# Side-chain edits in a minibinder against a MarR family regulator

## The starting design

The starting design was a 92-residue minibinder modelled against a MarR family transcriptional regulator from Cystobacterineae.

Target sequence: MARSSTLSHRLGFVAAQATFVQAALLAAHGAGARVGGFRASDVRFFFLLFTNWAEHDVVRPSQDIDLTQVRRALTRLRQTGWLETVAGPPGGATSRRQRHVLTGEGLVGLSEGLTSEDRLPLEEALFRVVFAASYRDAVLARVEGRARNVPAALRRRVERALDPLRLLATARETATRVLADLEERVHSGLQLHAQAKDGLARGLTPEALVRRLEADGSYQLHRVKPLGELLLTLPEDLRAFELEQGMALRARLLFAPLAERARAEVALLTRLERDLTAKPGRSGR

Starting binder sequence: SDDENVEDFEMLFYFFQGIADQYKGNKKARKTFKKLEPKMKEIYKKIKKAPKSKKAKKVVEMQQKFFIKHGPLGINLKLLDDNINEALEILK

Predicted starting complex, target first:
Amino acid sequence: MARSSTLSHRLGFVAAQATFVQAALLAAHGAGARVGGFRASDVRFFFLLFTNWAEHDVVRPSQDIDLTQVRRALTRLRQTGWLETVAGPPGGATSRRQRHVLTGEGLVGLSEGLTSEDRLPLEEALFRVVFAASYRDAVLARVEGRARNVPAALRRRVERALDPLRLLATARETATRVLADLEERVHSGLQLHAQAKDGLARGLTPEALVRRLEADGSYQLHRVKPLGELLLTLPEDLRAFELEQGMALRARLLFAPLAERARAEVALLTRLERDLTAKPGRSGR
Amino acid sequence: SDDENVEDFEMLFYFFQGIADQYKGNKKARKTFKKLEPKMKEIYKKIKKAPKSKKAKKVVEMQQKFFIKHGPLGINLKLLDDNINEALEILK
Repeated sequence: MARSSTLSHRLGFVAAQATFVQAALLAAHGAGARVGGFRASDVRFFFLLFTNWAEHDVVRPSQDIDLTQVRRALTRLRQTGWLETVAGPPGGATSRRQRHVLTGEGLVGLSEGLTSEDRLPLEEALFRVVFAASYRDAVLARVEGRARNVPAALRRRVERALDPLRLLATARETATRVLADLEERVHSGLQLHAQAKDGLARGLTPEALVRRLEADGSYQLHRVKPLGELLLTLPEDLRAFELEQGMALRARLLFAPLAERARAEVALLTRLERDLTAKPGRSGR
Repeated sequence: SDDENVEDFEMLFYFFQGIADQYKGNKKARKTFKKLEPKMKEIYKKIKKAPKSKKAKKVVEMQQKFFIKHGPLGINLKLLDDNINEALEILK
């Protein structure tokens, strides 16, 4: 499975743009099918369409890409065999009018890139679901003027990747893992700080306490090491504050609110998954 | 360039038709799109007749902005009608 962030870097875009660049390339390919291919400006149009949809209803920072970035990405896609450039209009066509077609490999690579299990903001995860529902058929449309259809095996991979129910389930599973991690972090953090506080109160040196906690086996080392650094490096008054209140404060003001949000996201995604698998009928909207 | 304005509006026209297809199951919406499609064809014709004009460029940019701002969440048909009529007025 292709990694979304790695693909974005290879195309010259930041990871935060990955979903929308990949969706814009796929949408441009589908929209260009009726005219034998898409232009760089079509990619930018769909990128803007996909990233600026909520300005008047839900505030989101505007995002843009320029045509130079797009043309560089198209060159890189062509170099990897994911894109072919087709003949432009006669009579002095410019690079702005050059048309392109994604290959079967390009369609698969970009579509499977949208199935990444990386943590996404909820609205981006939901965008992937809506995109798949709205554009899968267009993405797979026959391009006018080309003799070959996408091979059946590659077509099936695109259909599997651009499946709204699979994308929704992936988002729910990812949110579930985030929730579990947040809950474990709070639980382990409070216990570790309490044990460190008790150990120092009993007269253990910071060095001995660190060795004890690392050897315990009840805690993951990535939870113990930050506490060990704290015990060995902070002045005594700051260390005492951190052990007494620091994790409790972070749990109350950071991790618990994030866990509450993650729990609500799991519940929402679970409900949406049920709605999409239920027999069609009237909805509340 | 003059060819670019024509090609840009051609993409917008196909995008408009795609939206119309999404609504073809709704009788009132279908009726509205039947009224709007000839207006979109008239805009396309006027742009093709004078592709280098500042008016053609203005209309293309106005239509692109409209769809970017309003299109992904479902288009208000009143606003779409208003936008098309404004484009026709510019092209007079």

All structures and effects on binding described here were computed, not measured.

The binder met the target mainly through helix 1. At its acidic beginning, Asp3, Glu4, Glu7 and Asp8 formed salt bridges with a group of target arginines: Arg39, Arg96 and Arg97. Farther along, the binder's Glu10, Met11, Tyr14 and Gln17 lay across target Ala31, Arg34, Val35 and Asp42.

The target also offered a hydrophobic helical face made of Phe45, Phe46, Leu48, Leu49 and Trp53. The binder covered it with Leu12 and Phe15 from helix 1, Ile68 from helix 3, and Pro72 from the following loop.

Each step was compared with the baseline, meaning the best design up to that point.

## Step 1: E10F

E10F ranked worse than the starting design and was dropped. Glu10, in binder helix 1, had rested against target Val35. Phenylalanine might seem a natural partner for valine, but the edited binder could not be placed reliably, so there were no new contacts to interpret. A bulky, uncharged ring may have been a poor match for a site bordered by arginines.

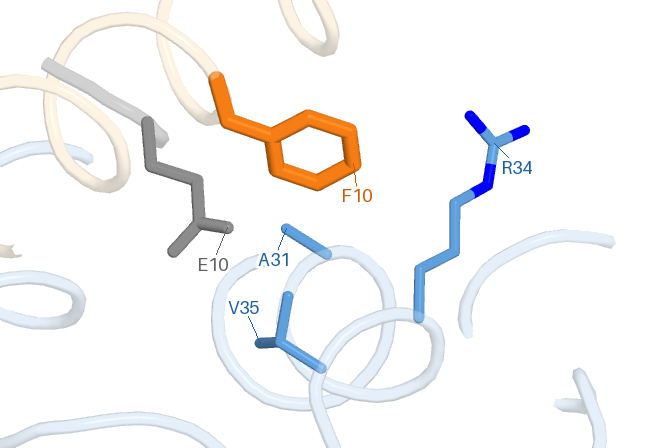
E10F beside target Ala31, Arg34 and Val35, with the old side chain in gray, the new one in orange and target residues in blue. In every panel, a dashed line is a polar contact in that particular model; only those that persist from model to model count as bonds in the text.

## Step 2: P72A

P72A gave a predicted gain and became the baseline. The binder's loop proline had leaned on target Leu49 and Trp53, and alanine kept both partners, so the contacts did not explain the gain. A methyl group appeared sufficient for this nonpolar spot, and removing the proline ring may have let the backbone settle more comfortably.

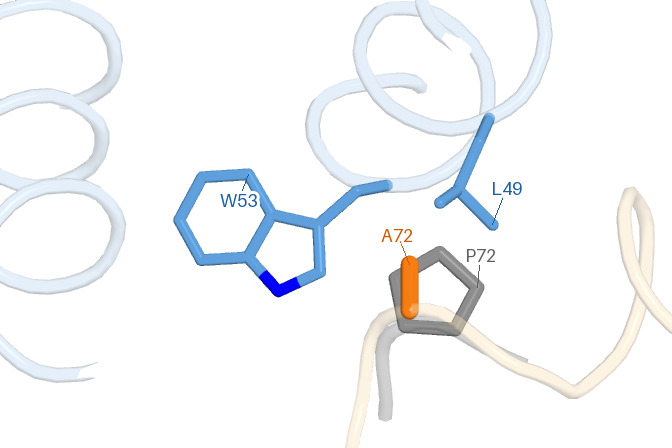
P72A with target Leu49 and Trp53.

## Step 3: Q22S

With Q22S the modelled interface improved, and the edit was carried forward. Gln22 in helix 1 had only grazed target Ser134 and Arg285, and the shorter serine had no consistent partner.

Elsewhere, binder Asp2 gained a backbone hydrogen bond to target Arg97, while binder Asp3 lost its salt bridge to that arginine. Binder Met11 shifted from target Ala31 and Asp42 to Phe45. The benefit may therefore have been indirect, arising from how the helix sat.

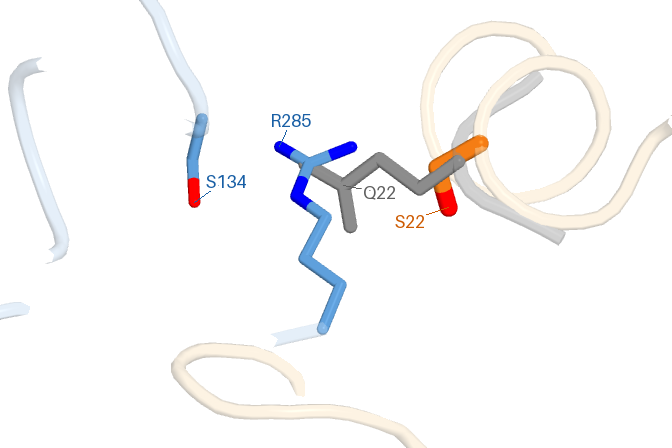
Q22S with target Ser134 and Arg285.

## Step 4: E7W and F15L

Together, E7W and F15L brought a large predicted loss, and neither was kept. In helix 1, Glu7 had bridged target Arg39 and Arg97, while Phe15 had nestled among target Phe45, Phe46 and Leu49. Afterward, no dependable binding arrangement emerged.

Tryptophan removed a negative charge from between the arginines, and leucine offered the aromatic patch a smaller surface with no ring. Either could have been costly, but this step could not separate them.

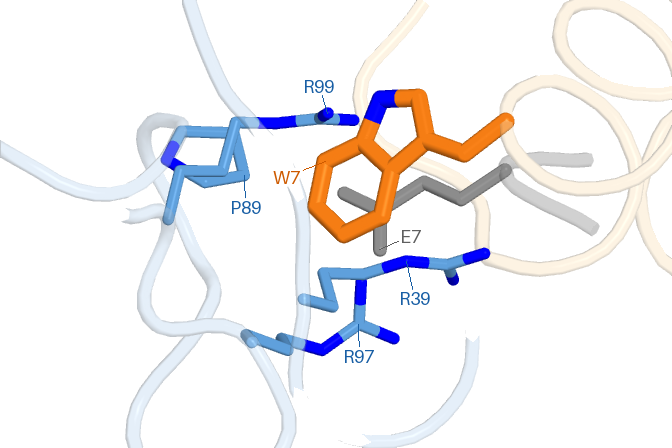
E7W with target Arg39, Pro89, Arg97 and Arg99.

## Step 5: K69I

The K69I variant ranked worse, leaving the baseline unchanged. Lys69 in helix 3 had brushed target Trp53 and Glu55, whereas isoleucine only skimmed target Asn52. Binder Ile68 gained a backbone hydrogen bond to Asn52, which did not rescue the design. Lysine may have suited this peripheral position because it tolerates water and carried a positive charge near the target's glutamate.

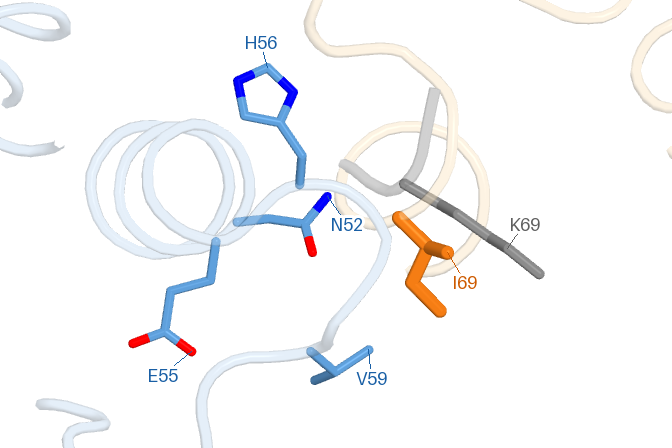
K69I with target Asn52, Glu55, His56 and Val59.

## Step 6: E4D

E4D made the modelled interface deteriorate sharply and was discarded. Glu4, early in helix 1, had lain against target Arg96 and Arg97 and formed a salt bridge with Arg96. Aspartate paired with Arg97 instead and lost that packing, and binder Asp2 lost its backbone hydrogen bond to Arg97.

Both side chains are acidic, but aspartate is one methylene shorter. The result suggested that reach mattered here, and that charge alone was not enough.

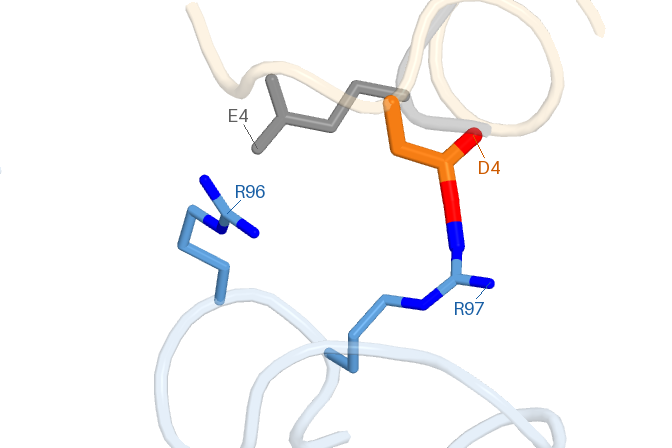
E4D with target Arg96 and Arg97.

## Step 7: Q17D

A predicted loss followed Q17D, so glutamine stayed. Gln17 in helix 1 had hydrogen-bonded to target Arg34, which aspartate scarcely reached. An acid near an arginine looks attractive on paper, but a salt bridge needs suitable distance and orientation. The shorter side chain probably gave up a hydrogen bond without getting close enough to replace it.

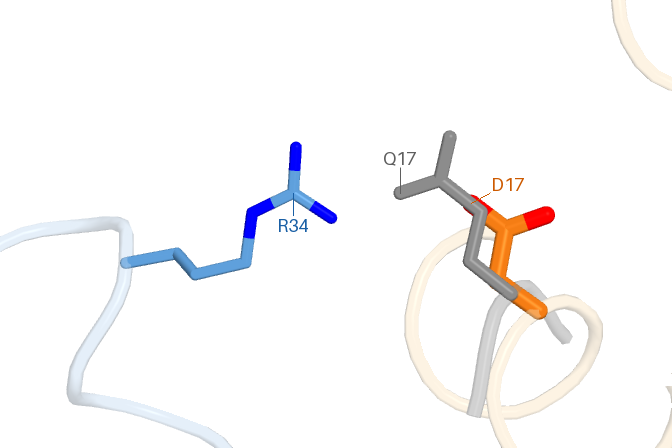
Q17D with target Arg34.

## Step 8: E7I

E7I ranked far worse and was set aside. Isoleucine could not reproduce the salt bridges from binder Glu7 to target Arg39 and Arg97, and the binder's placement became uncertain. Unlike step 4, this step changed position 7 alone. Both results fitted the inference that a carboxylate between these arginines helped anchor helix 1.

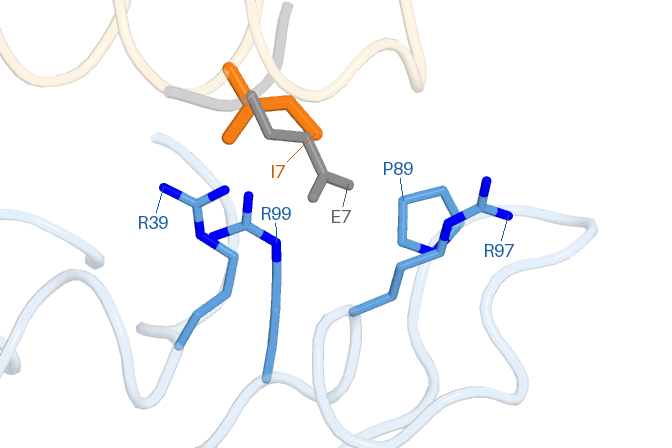
E7I with target Arg39, Pro89, Arg97 and Arg99.

## Step 9: I68M

I68M produced a large predicted loss, and the baseline kept isoleucine. Either residue at this helix 3 position contacted target Phe45 and Leu48, but the surroundings differed. Binder Met11, Phe15 and Phe67 all lost their packing against Phe45, with Met11 returning to target Ala31 and Asp42.

Isoleucine is branched near the backbone and fairly rigid, while methionine is longer and flexible. The compact shape may have supported the whole hydrophobic cluster around the target's ring.

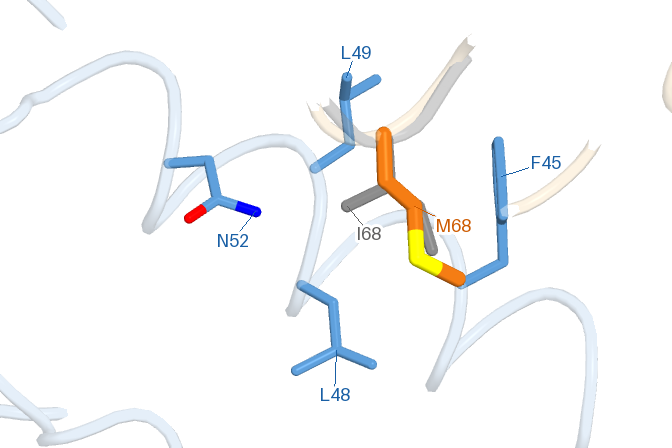
I68M with target Phe45, Leu48, Leu49 and Asn52.

## Step 10: S22Q and L73P

The combination of S22Q and L73P ranked better, and both edits entered the baseline. The restored Gln22 made only glancing contact with target Ser134. In the binder loop, Leu73 had touched target Trp53 and Val130; proline kept only Trp53, and neighbouring Ala72 lost contact with target Leu49.

This design differed from the step 2 design only by L73P and ranked above it, which pointed to proline as the useful edit. The sparser contacts did not explain why, although proline may have stiffened the loop in a favorable shape.

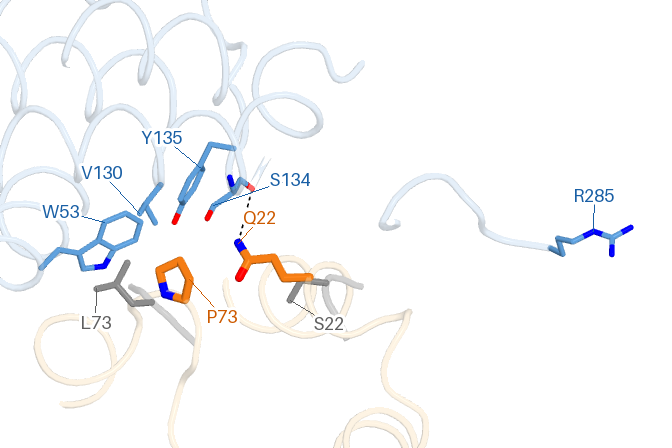
L73P and S22Q with target Trp53, Val130, Ser134, Tyr135 and Arg285.

## Step 11: P73V

The modelled interface deteriorated with P73V, so proline remained. Valine lost the loop position's contact with target Trp53 and only brushed Val130. Binder Ala72 regained target Leu49 and binder Met11 picked up target Phe46, without making up the difference. Proline had now outranked both leucine and valine, suggesting that backbone geometry mattered more here than hydrophobicity.

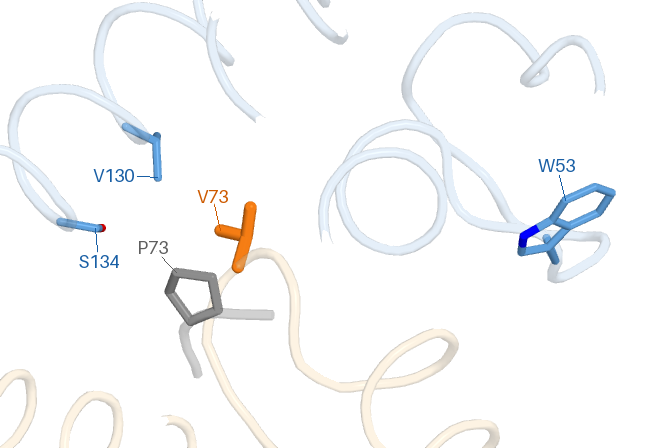
P73V with target Trp53, Val130 and Ser134.

## Step 12: D8Q and Y14Q

D8Q with Y14Q ranked far worse, and both helix 1 edits were dropped. Binder Asp8's salt bridge to target Arg39 dwindled to a marginal contact. Tyr14 had lain on target Arg34 and Val35, whereas Gln14 hardly reached Ala31 and Val35.

Binder Glu10 also lost target Val35, and binder Gln17 lost its hydrogen bond to target Arg34, although Glu7 gained a backbone hydrogen bond to Arg39. Neutralizing Asp8 was a plausible cause, but the paired edits left the blame unassigned.

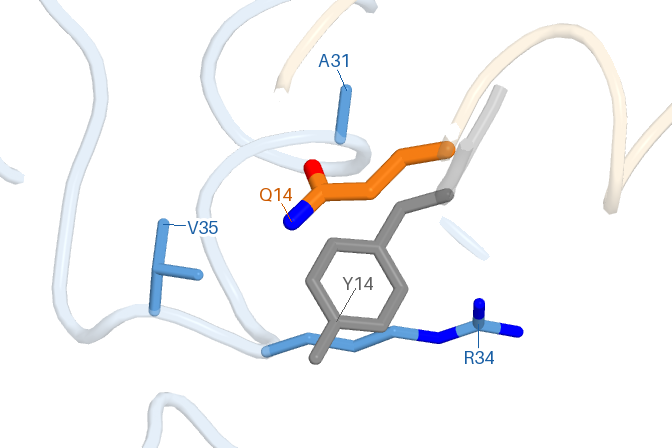
Y14Q with target Ala31, Arg34 and Val35.

## Step 13: E10R and F15S

Pairing E10R with F15S led to a large predicted loss, and the baseline stood. Binder Arg10 still contacted target Val35 but brought its positive charge close to target Arg99. Ser15 merely skimmed target Phe45 and Leu49, in the patch that phenylalanine had covered.

Binder Glu7 switched from target Arg97 to Arg99, and binder Tyr14 came away from target Arg34 and Val35. Charge repulsion and lost hydrophobic burial could both have contributed.

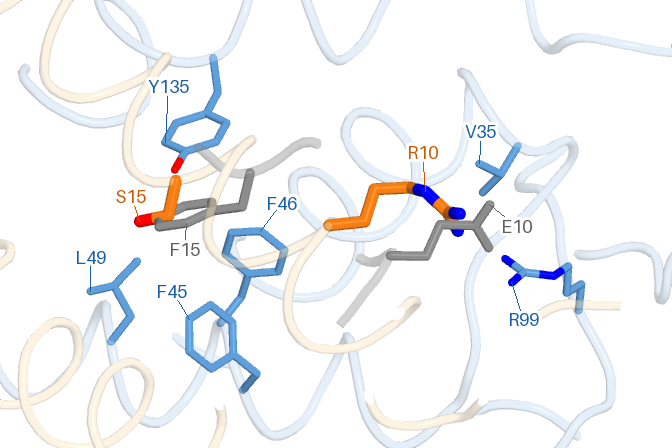
F15S and E10R with target Val35, Phe45, Phe46, Leu49, Arg99 and Tyr135.

## Step 14: Q22Y

Q22Y ranked worse and was not retained. Binder Gln22 had lightly touched target Ser134, and tyrosine made similarly faint contact with target Arg285. These contacts explained little. Since serine had earlier outranked glutamine, extra bulk seemed unhelpful at this edge of the interface.

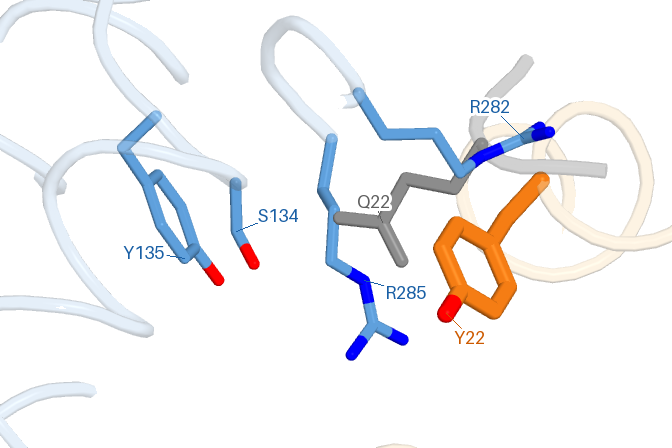
Q22Y with target Ser134, Tyr135, Arg282 and Arg285.

## Step 15: Y14A

Y14A improved the modelled interface and joined the baseline. Alanine kept this helix 1 position against target Arg34 but gave up Val35. Binder Glu10 gained a salt bridge with target Arg99, binder Met11 moved from target Phe45 to Ala31 and Asp42, and binder Gln17 lost its hydrogen bond to Arg34.

Alanine favors helices, and its small size may have allowed a better seating. The tyrosine ring was evidently dispensable, which cast more suspicion on D8Q in step 12 without clearing glutamine at position 14.

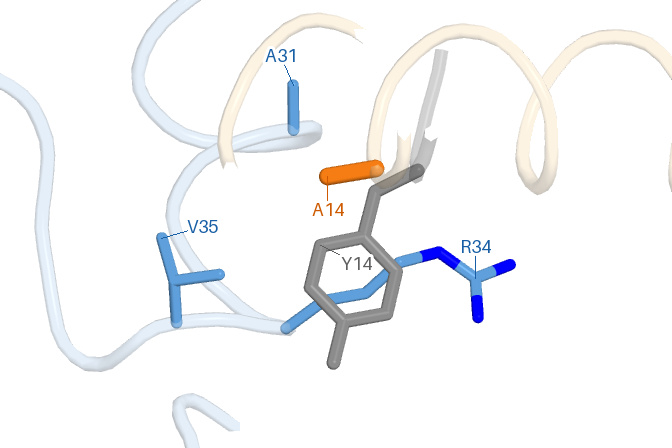
Y14A with target Ala31, Arg34 and Val35.

## Step 16: D21I and F67W

D21I and F67W together gave a predicted loss and were not adopted. Asp21 in helix 1 had formed a salt bridge with target Arg34, which isoleucine only grazed. In helix 3, tryptophan rested on target Phe45 as Phe67 had. The lost charge pair was the more visible explanation, though a cost from the larger ring could not be excluded.

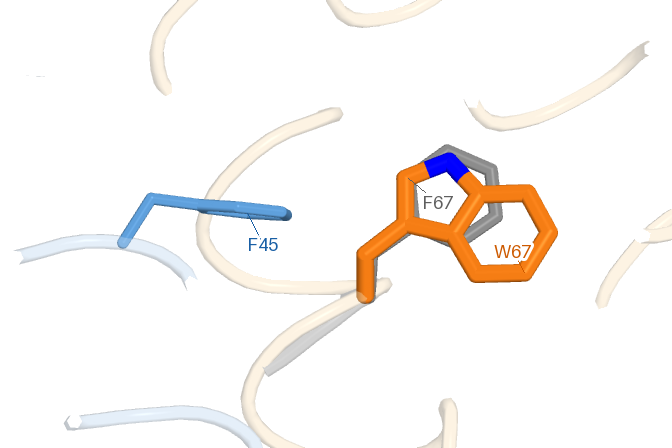
F67W with target Phe45.

## The best design

The best design was the baseline from step 15. It carried Y14A, P72A and L73P, with position 22 back at glutamine. It ranked far better than the start, and its interface was predicted with confidence.

Final binder sequence: SDDENVEDFEMLFAFFQGIADQYKGNKKARKTFKKLEPKMKEIYKKIKKAPKSKKAKKVVEMQQKFFIKHGAPGINLKLLDDNINEALEILK

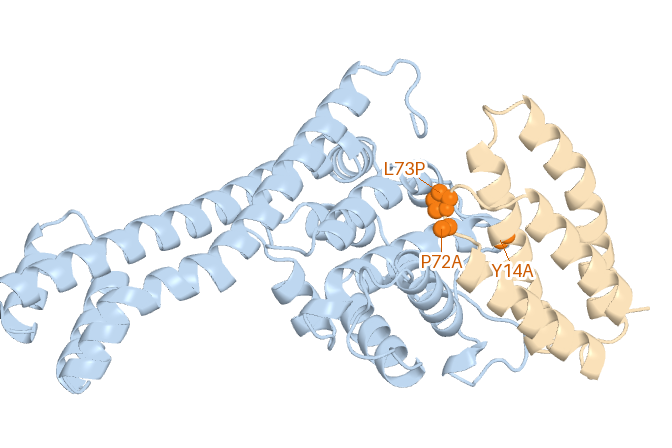
The final complex, with the target in pale blue, the binder in pale orange and the side chains that differ from the start as orange spheres.

## What this target wants from a binder

The predictions favored acidic side chains facing the target's arginines. In the best design, binder Asp2 paired with Arg97, Glu4 with Arg96, Glu7 with Arg39 and Arg97, Asp8 with Arg39, Glu10 with Arg99, and Asp21 with Arg34. Single edits gave the strongest support to glutamate at positions 4 and 7. At position 17, glutamine suited target Arg34 better than a shorter acid did.

They also favored a closely fitted hydrophobic cluster around target Phe45, supplied by binder Leu12, Phe15, Phe67 and the branched Ile68. Compact residues did well on either side: alanine at position 14, and alanine followed by proline in the loop against target Trp53.

The predictions argued against shortening Glu4, replacing interface acids with hydrophobic or positive residues, and putting flexible methionine at position 68. Shrinking Phe15 also looked risky, although it was tested only alongside other edits. At the peripheral positions 22 and 69, they favored polar side chains over bulky hydrophobic ones.